# Redesigning a nanobody against an ArsR-type domain

The target is an HTH arsR-type domain-containing protein from Bacteria candidate phyla.

Target sequence: MKCTQKSDLESISNILTIVSQPNRLQIICLLNKGELCVCKITDALDLKQNLISHHLNLLKNIGLLNTRREGKNIFYSLDKATYKIFQKNIKNIFSL

Starting nanobody, numbered sequentially along the chain: EVQLVESGGGLVQAGGSLRLSCVASGILSSNIVMAWYRQPPGNERDWVATIIGTSKEYADSVKGRFTVSRDNAKNTLYLQMNSLEPEDTATYYCWDKSRQIWGQGTLVTVSS

The predicted pose of the binder on its target:
């Protein structure tokens, strides 16, 4: 008996592959408190902006991030629904 | 390029049911995050439901009444809406979050 359906295992595996990188984990950790602009994320990680933008794009493409534009600034936040689904699947797989 | 086309909207009396469909022109795989949003007249677009694989999340206002599902063989996302209330009146949009693509919307009007 499998602990979860194949389609859910495939989707969680895709998300895990993208989030396993330390800089991307750090971005997720920062965003748990609320939305941040790209400038704030760049300052917090002390990395070049093009590298931060690359990480943000990967996280957005798997559905974990929302964007909001305010003037020149782009704000990123965790998509609550996707993040909650990810958490539930992790809890199920790791019996947490 | 993927396009999304919603259908199934219409006029329904309070307490009634409707099933919305969203047909994608491209492949819907288990990795694609899909969602339903709605925009009540004169208001902002509100999140309704999200599905990835078979895992689902709902806005509190629709839990127990709405069910999101997908048929990947037909490249179709569904929203079954039961026990409709006048407050559910809105244009309903399908959202492919992974590809950042919206459908054009389908109007649902719930009369009291």
């Amino acid at each position: 008996m499998k602990c979860t359906q194949k389609s859910d295992l495939e989707s969680i595996s895709n998300i895990l592959t993208i989030v396993s990188q330390p800089n991307r984990l750090q971005i997720i950790c920062l965003l748990n408190k609320g939305e941040l602009c790209v400038c704030k994320i760049t300052d917090a990680l002390d990395l070049k902006q093009n590298l931060i933008s690359h990480h943000l794009n990967l996280l957005k493409n798997i559905g974990l991030l929302n964007t909001r534009r305010e003037g020149k600034n782009i704000f990123y936040s965790l998509d609550k629904a996707t993040y909650k689904i990810f958490q539930k699947n992790i809890k199920n797989i790791f019996s947490l | 390029e993927v396009q999304l086309v919603e259908s199934g909207g219409g006029l329904v009396q309070a307490g009634g049911s409707l099933r919305l469909s969203c047909v994608a022109s491209g492949i819907l795989s288990s990795n694609i995050v899909m969602a339903w949003y709605r925009q009540p007249p004169g208001n902002e677009r509100d999140w309704v439901a999200t599905i990835i694989g078979t895992s689902k999340e709902y806005a509190d206002s629709v839990k127990g009444r709405f069910t999101v599902s997908r048929d990947n063989a037909k490249n179709t996302l569904y929203l079954q809406m039961n026990s409709l209330e006048p407050e559910d009146t809105a244009t309903y949009y399908c959202w492919d979050k992974s590809r950042q693509i919206w459908g054009q919307g389908t109007l649902v009007t719930v009369s009291s």

Every structure and binding outcome here is computed rather than measured.

## Thr50→Leu

How does the Thr50→Leu variant bind compared with the starting design? It is predicted to bind about as well. In the binder's CDR2, leucine rests against target Ala81 just as threonine does, and binder Gln100 picks up target Lys60. The starting design remains the current lead.

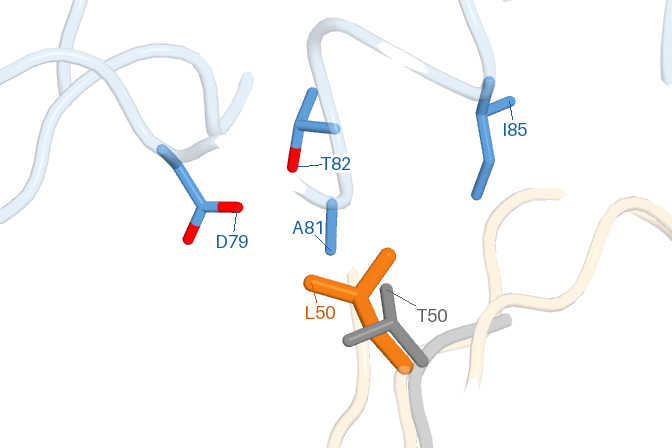
Thr50→Leu near target Ala81, with the old side chain gray, the new one orange and target residues blue. Only one of the repeated predictions is pictured each time, with dashes for its possible hydrogen bonds; the description keeps to bonds found in a majority of the models.

## Thr50→Asp and Glu57→Phe

Would you expect these CDR2 swaps to help? No, they should hinder engagement, and the variant has no reliable modelled position. Aspartate brings charge beside nonpolar target Ala81, while phenylalanine cannot keep glutamate's salt bridges to target Lys84 and Lys88. Either could be responsible.

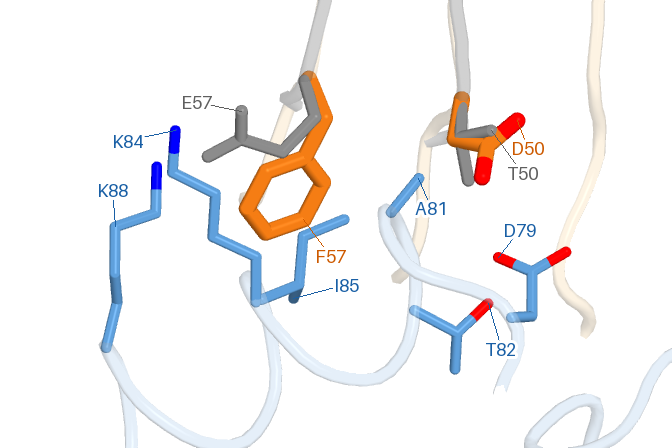
Thr50→Asp and Glu57→Phe laid onto the earlier pose, near target Ala81, Lys84 and Lys88.

## Ile52→Leu

Does the Ile52→Leu variant hold on more tightly? The prediction says yes. Isoleucine in CDR2 touches target Ile85, whereas leucine also reaches Ser11. Branching farther from the backbone may help it span these two helical residues. This becomes the current lead.

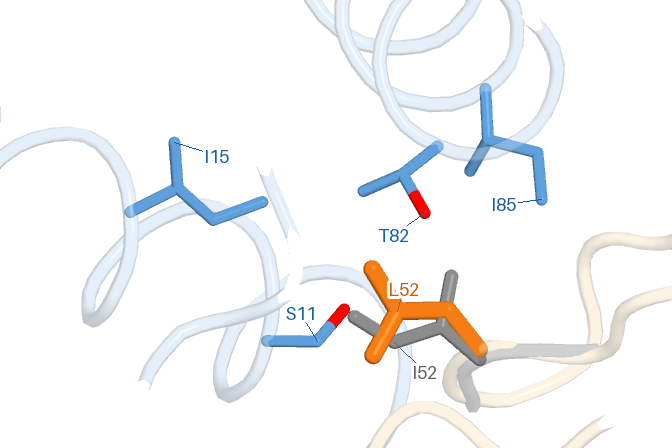
Ile52→Leu near target Ser11 and Ile85.

## Lys56→His

How does Lys56→His compare with the current lead? Predicted binding is much the same, so the swap is left behind. The CDR2 lysine only grazes target Ile85 and Lys88. Histidine bonds to Lys88 through its backbone, suggesting that the side chain matters little.

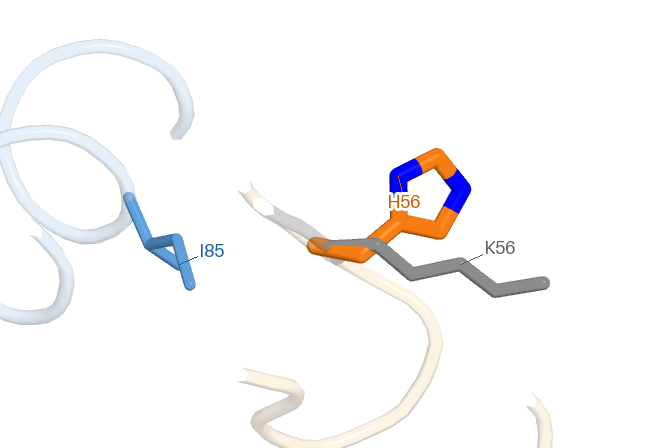
Lys56→His near target Ile85.

## Leu52→Tyr

Would you expect Leu52→Tyr to help? No, it should hinder engagement greatly. Tyrosine keeps leucine's contacts, reaches target Ile15, and hydrogen-bonds to Asn14 and the Ser11 backbone. Binder Ser30 gains a bond to Ser11, while binder Asn31 loses its own. The ring may be too bulky, though the contacts alone do not explain such a drop.

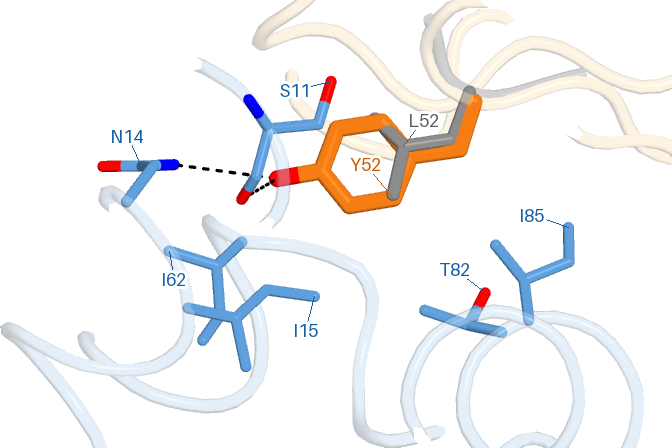
Leu52→Tyr near target Ser11, Asn14, Ile15 and Ile85.

## Ser30→Asn and Gly53→Tyr

Does this pair tighten the grip? Seemingly not; the modelled grip loosens sharply. In CDR1, asparagine largely gives up serine's contact with target Ser7. In CDR2, tyrosine lies across target Ser7, Asp8, Glu10 and Ser11, a stretch glycine only skims. Binder Asn31 loses its bond to Ser11. Crowding is plausible, but neither swap is tested alone.

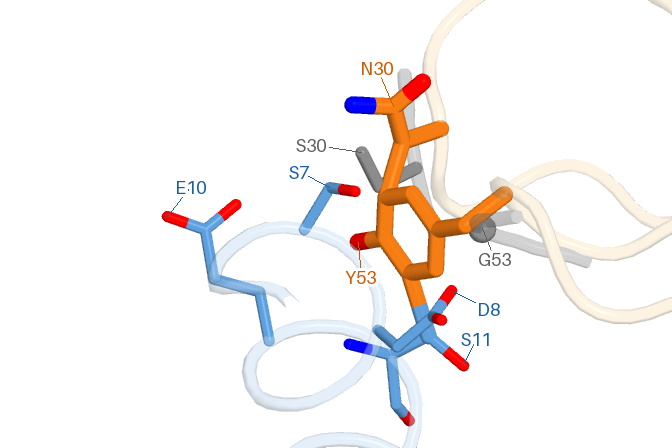
Ser30→Asn and Gly53→Tyr near target Ser7, Asp8, Glu10 and Ser11.

## Ser98→Asp

How does the Ser98→Asp variant compare? It is predicted to bind more weakly. The CDR3 serine brushes target Asn61 and Ile62, aspartate brushes only Asn61, and binder Asn31 leaves target Asn14. A charge without a partner may be costly here.

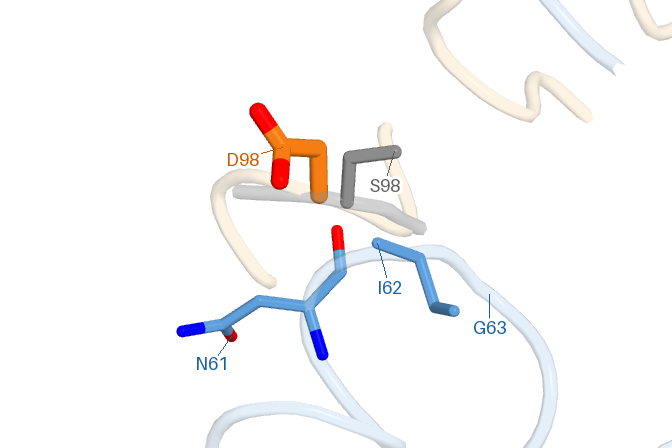
Ser98→Asp near target Asn61, Ile62 and Gly63.

## Thr50→Phe

Would you expect Thr50→Phe to help? No, it should be a major hindrance, and the complex cannot be modelled with confidence. The space beside target Ala81 accepts threonine or leucine but perhaps not a rigid ring.

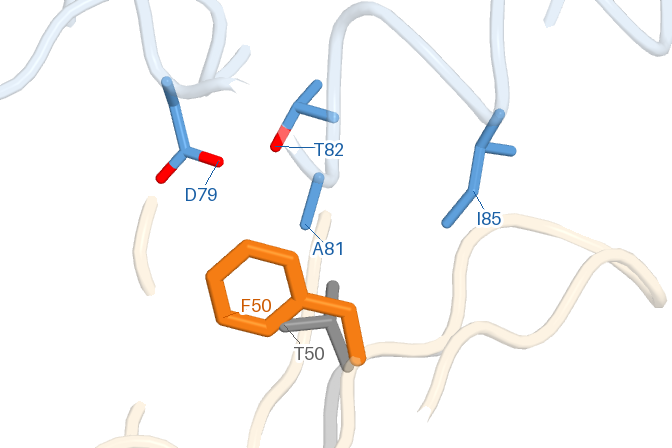
Thr50→Phe near target Ala81 and Thr82.

## Thr50→Ile and Lys97→Gln

Does this variant hold on more tightly? Seemingly not; its predicted grip is far looser and its placement uncertain. Isoleucine replaces the threonine against target Ala81, while glutamine removes CDR3's salt bridge to target Asp79. This step cannot separate their effects.

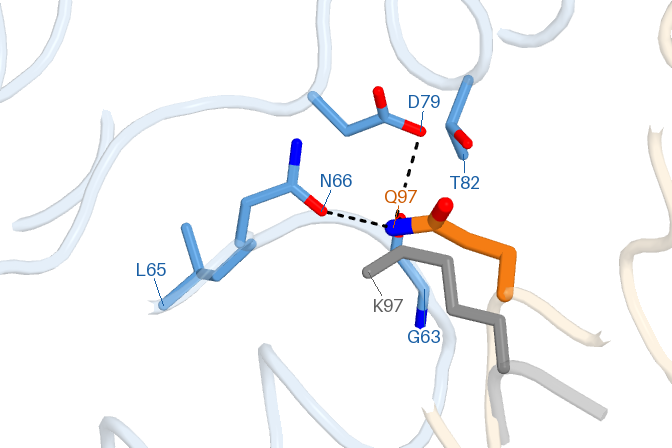
Lys97→Gln near target Gly63, Leu65, Asn66 and Asp79.

## Thr54→Lys

How does Thr54→Lys compare with the current lead? Modelled binding is similar, and threonine stays. This CDR2 position trades its side-chain hydrogen bond to target Asp8 for contact with Gln5. Its backbone bond to Asp8 survives and may matter more.

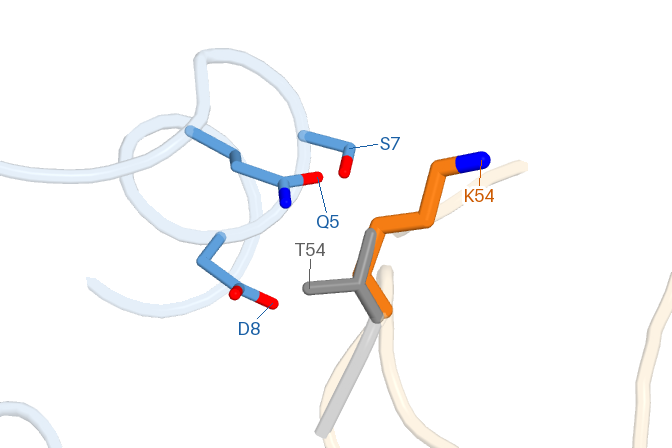
Thr54→Lys near target Gln5 and Asp8.

## Lys97→Gln

Would you expect Lys97→Gln alone to help? Yes, it should, and it becomes the current lead. Like lysine, glutamine touches target Gly63 and Asp79 and hydrogen-bonds to Asn66 and the Leu65 backbone. It loses the salt bridge but adds a bond to the Gly63 backbone, while binder Val33 meets target Thr82.

A neutral amide, which both donates and accepts hydrogen bonds, appears to suit this exposed backbone. The earlier paired loss now points toward binder Ile50, or the combination.

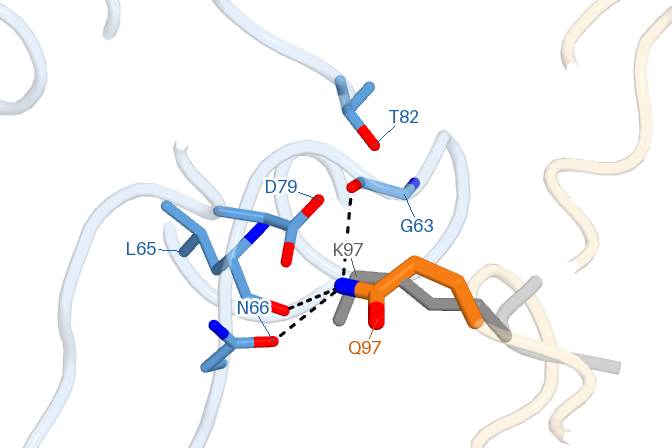
Lys97→Gln near target Gly63, Leu65, Asn66 and Asp79.

## Glu57→Trp

Does the Glu57→Trp variant hold on more tightly? Seemingly not; predicted binding falls steeply, and no dependable arrangement emerges. Glutamate lies against target Lys84 and Ile85 and pairs with the charges of Lys84 and Lys88. Tryptophan, like phenylalanine earlier, is bulky and uncharged, probably a poor match for these lysines.

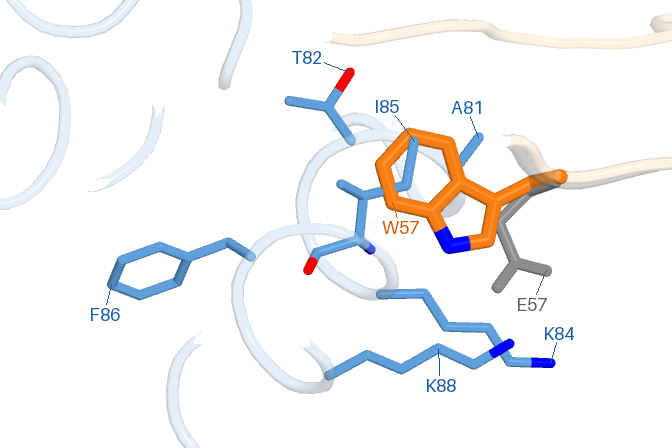
Glu57→Trp laid onto the earlier pose, near target Lys84, Ile85 and Lys88.

## Gly53→Ala and Ser98→Asn

How does this pair compare with the current lead? It is predicted to bind more tightly, and both swaps carry forward. Alanine settles against target Ser7 and Asp8, which glycine only skims. Asparagine turns serine's glancing contacts into packing against target Asn61 and Ile62, with a hydrogen bond to the Asn61 backbone.

Binder Ser30 leaves target Ser7 but, along with binder Asn31, bonds to target Ser11. Binder Ser55 gains a bond to target Asp8. Neither swap can claim the gain alone.

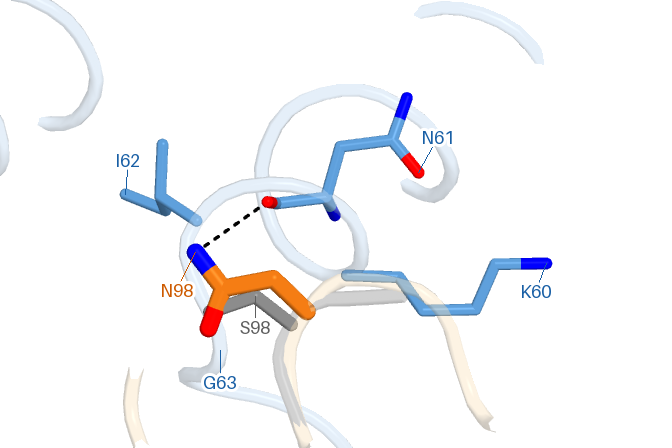
Ser98→Asn near target Asn61 and Ile62.

## Asn31→Ser and Ala53→Ile

Would you expect these swaps to help? No, they should hinder engagement. In CDR1, serine loses asparagine's hold on target Ser11 and Asn14. Isoleucine still touches target Ser7 but trades alanine's packing against Asp8 for a backbone bond. Binder Asn98 also loses its packing. The shorter residue, the bulkier one or both may be responsible.

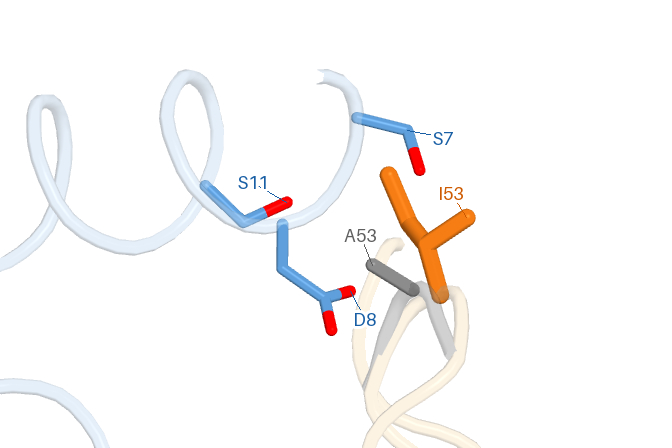
Ala53→Ile near target Ser7, Asp8 and Ser11.

## Gln97→Glu

Does Gln97→Glu tighten the grip? Seemingly not; the predicted grip loosens drastically and the binder's position becomes unclear. Glutamate resembles glutamine in shape, but it cannot donate side-chain hydrogen bonds to the target backbone and probably repels target Asp79. Lysine and glutamine avoid both problems.

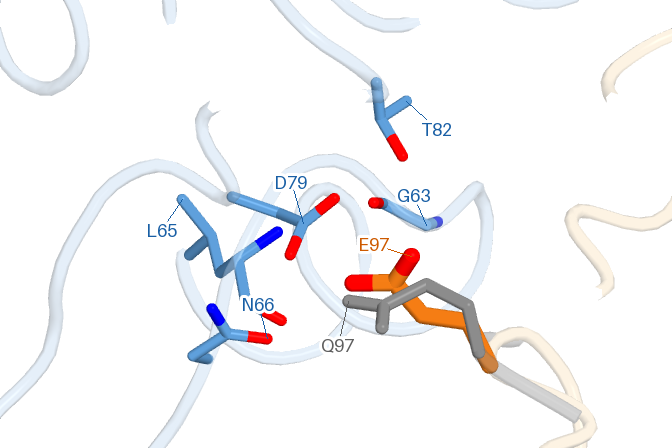
Gln97→Glu laid onto the earlier pose, near target Gly63, Leu65 and Asp79.

## Ser55→Arg

How does the Ser55→Arg variant compare? It is expected to bind more weakly. Arginine keeps the CDR2 serine's contacts with target Ile85 and Asn89, reaches Thr4, and replaces the hydrogen bonds to Asp8 with a salt bridge. Binder Ser30 and Asn31 both lose their bonds to target Ser11, so the long side chain may shift the neighboring loop.

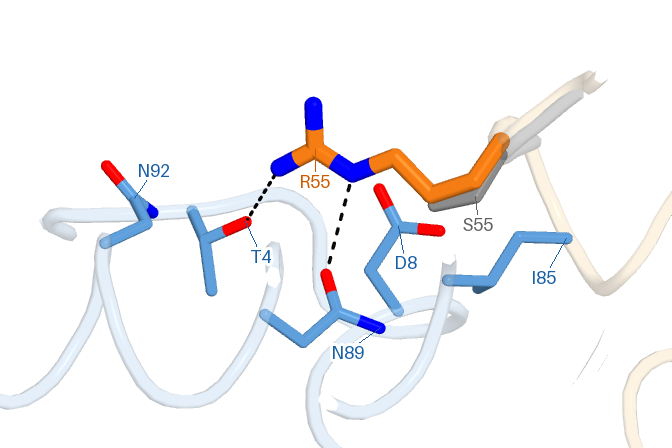
Ser55→Arg near target Thr4, Asp8, Ile85 and Asn89.

## Thr54→Ser

Would you expect Thr54→Ser to help? No, predicted engagement seems unaffected, and threonine stays. Serine preserves the backbone and side-chain bonds to target Asp8 and adds one to Gln5. As with lysine, the retained backbone bond may explain the tolerance.

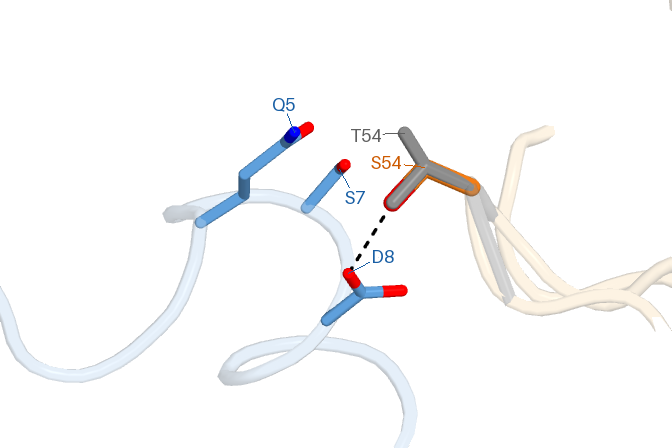
Thr54→Ser near target Gln5 and Asp8.

## What the target wants

The best design carries Ile52→Leu, Gly53→Ala, Lys97→Gln and Ser98→Asn. Its interface is confidently modelled, and it is predicted to bind far better than the starting nanobody.

Final sequence: EVQLVESGGGLVQAGGSLRLSCVASGILSSNIVMAWYRQPPGNERDWVATILATSKEYADSVKGRFTVSRDNAKNTLYLQMNSLEPEDTATYYCWDQNRQIWGQGTLVTVSS

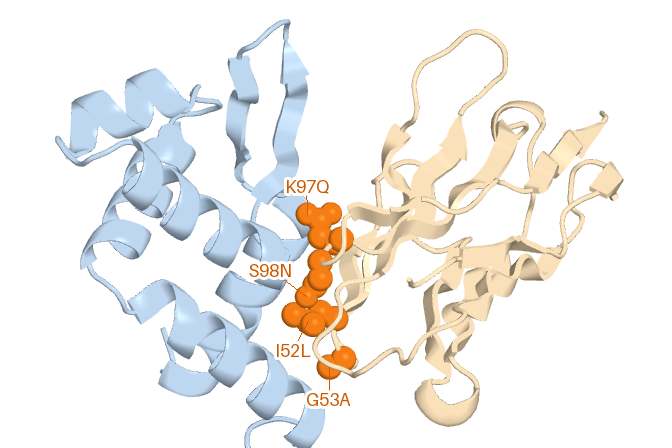
The final complex, with the target pale blue, the binder pale orange and the changed side chains as orange spheres.

In CDR2, the predictions favor leucine at 52, spanning target Ser11 and Ile85, and glutamate at 57, facing target Lys84 and Lys88. Small residues suit the target's Ser7–Ser11 stretch: serine at 55 and, on evidence from paired swaps only, alanine at 53. Position 50 accepts threonine or leucine against target Ala81, while 54 and 56 tolerate the changes tried.

In CDR3, they favor neutral amides that bond to the target backbone: glutamine at 97 and, less certainly, asparagine at 98. In CDR1, Asn31 looks worth keeping, since its contacts with target Ser11 or Asn14 disappear in several variants predicted to be weaker.

The predictions disfavor aromatic rings at binder positions 50, 52 and 57, negative charge at 97 and 98, arginine at 55, and possibly isoleucine at 50 and bulk at 53. Extra contacts or a new salt bridge do not ensure better predicted binding, especially when existing hydrogen bonds are lost.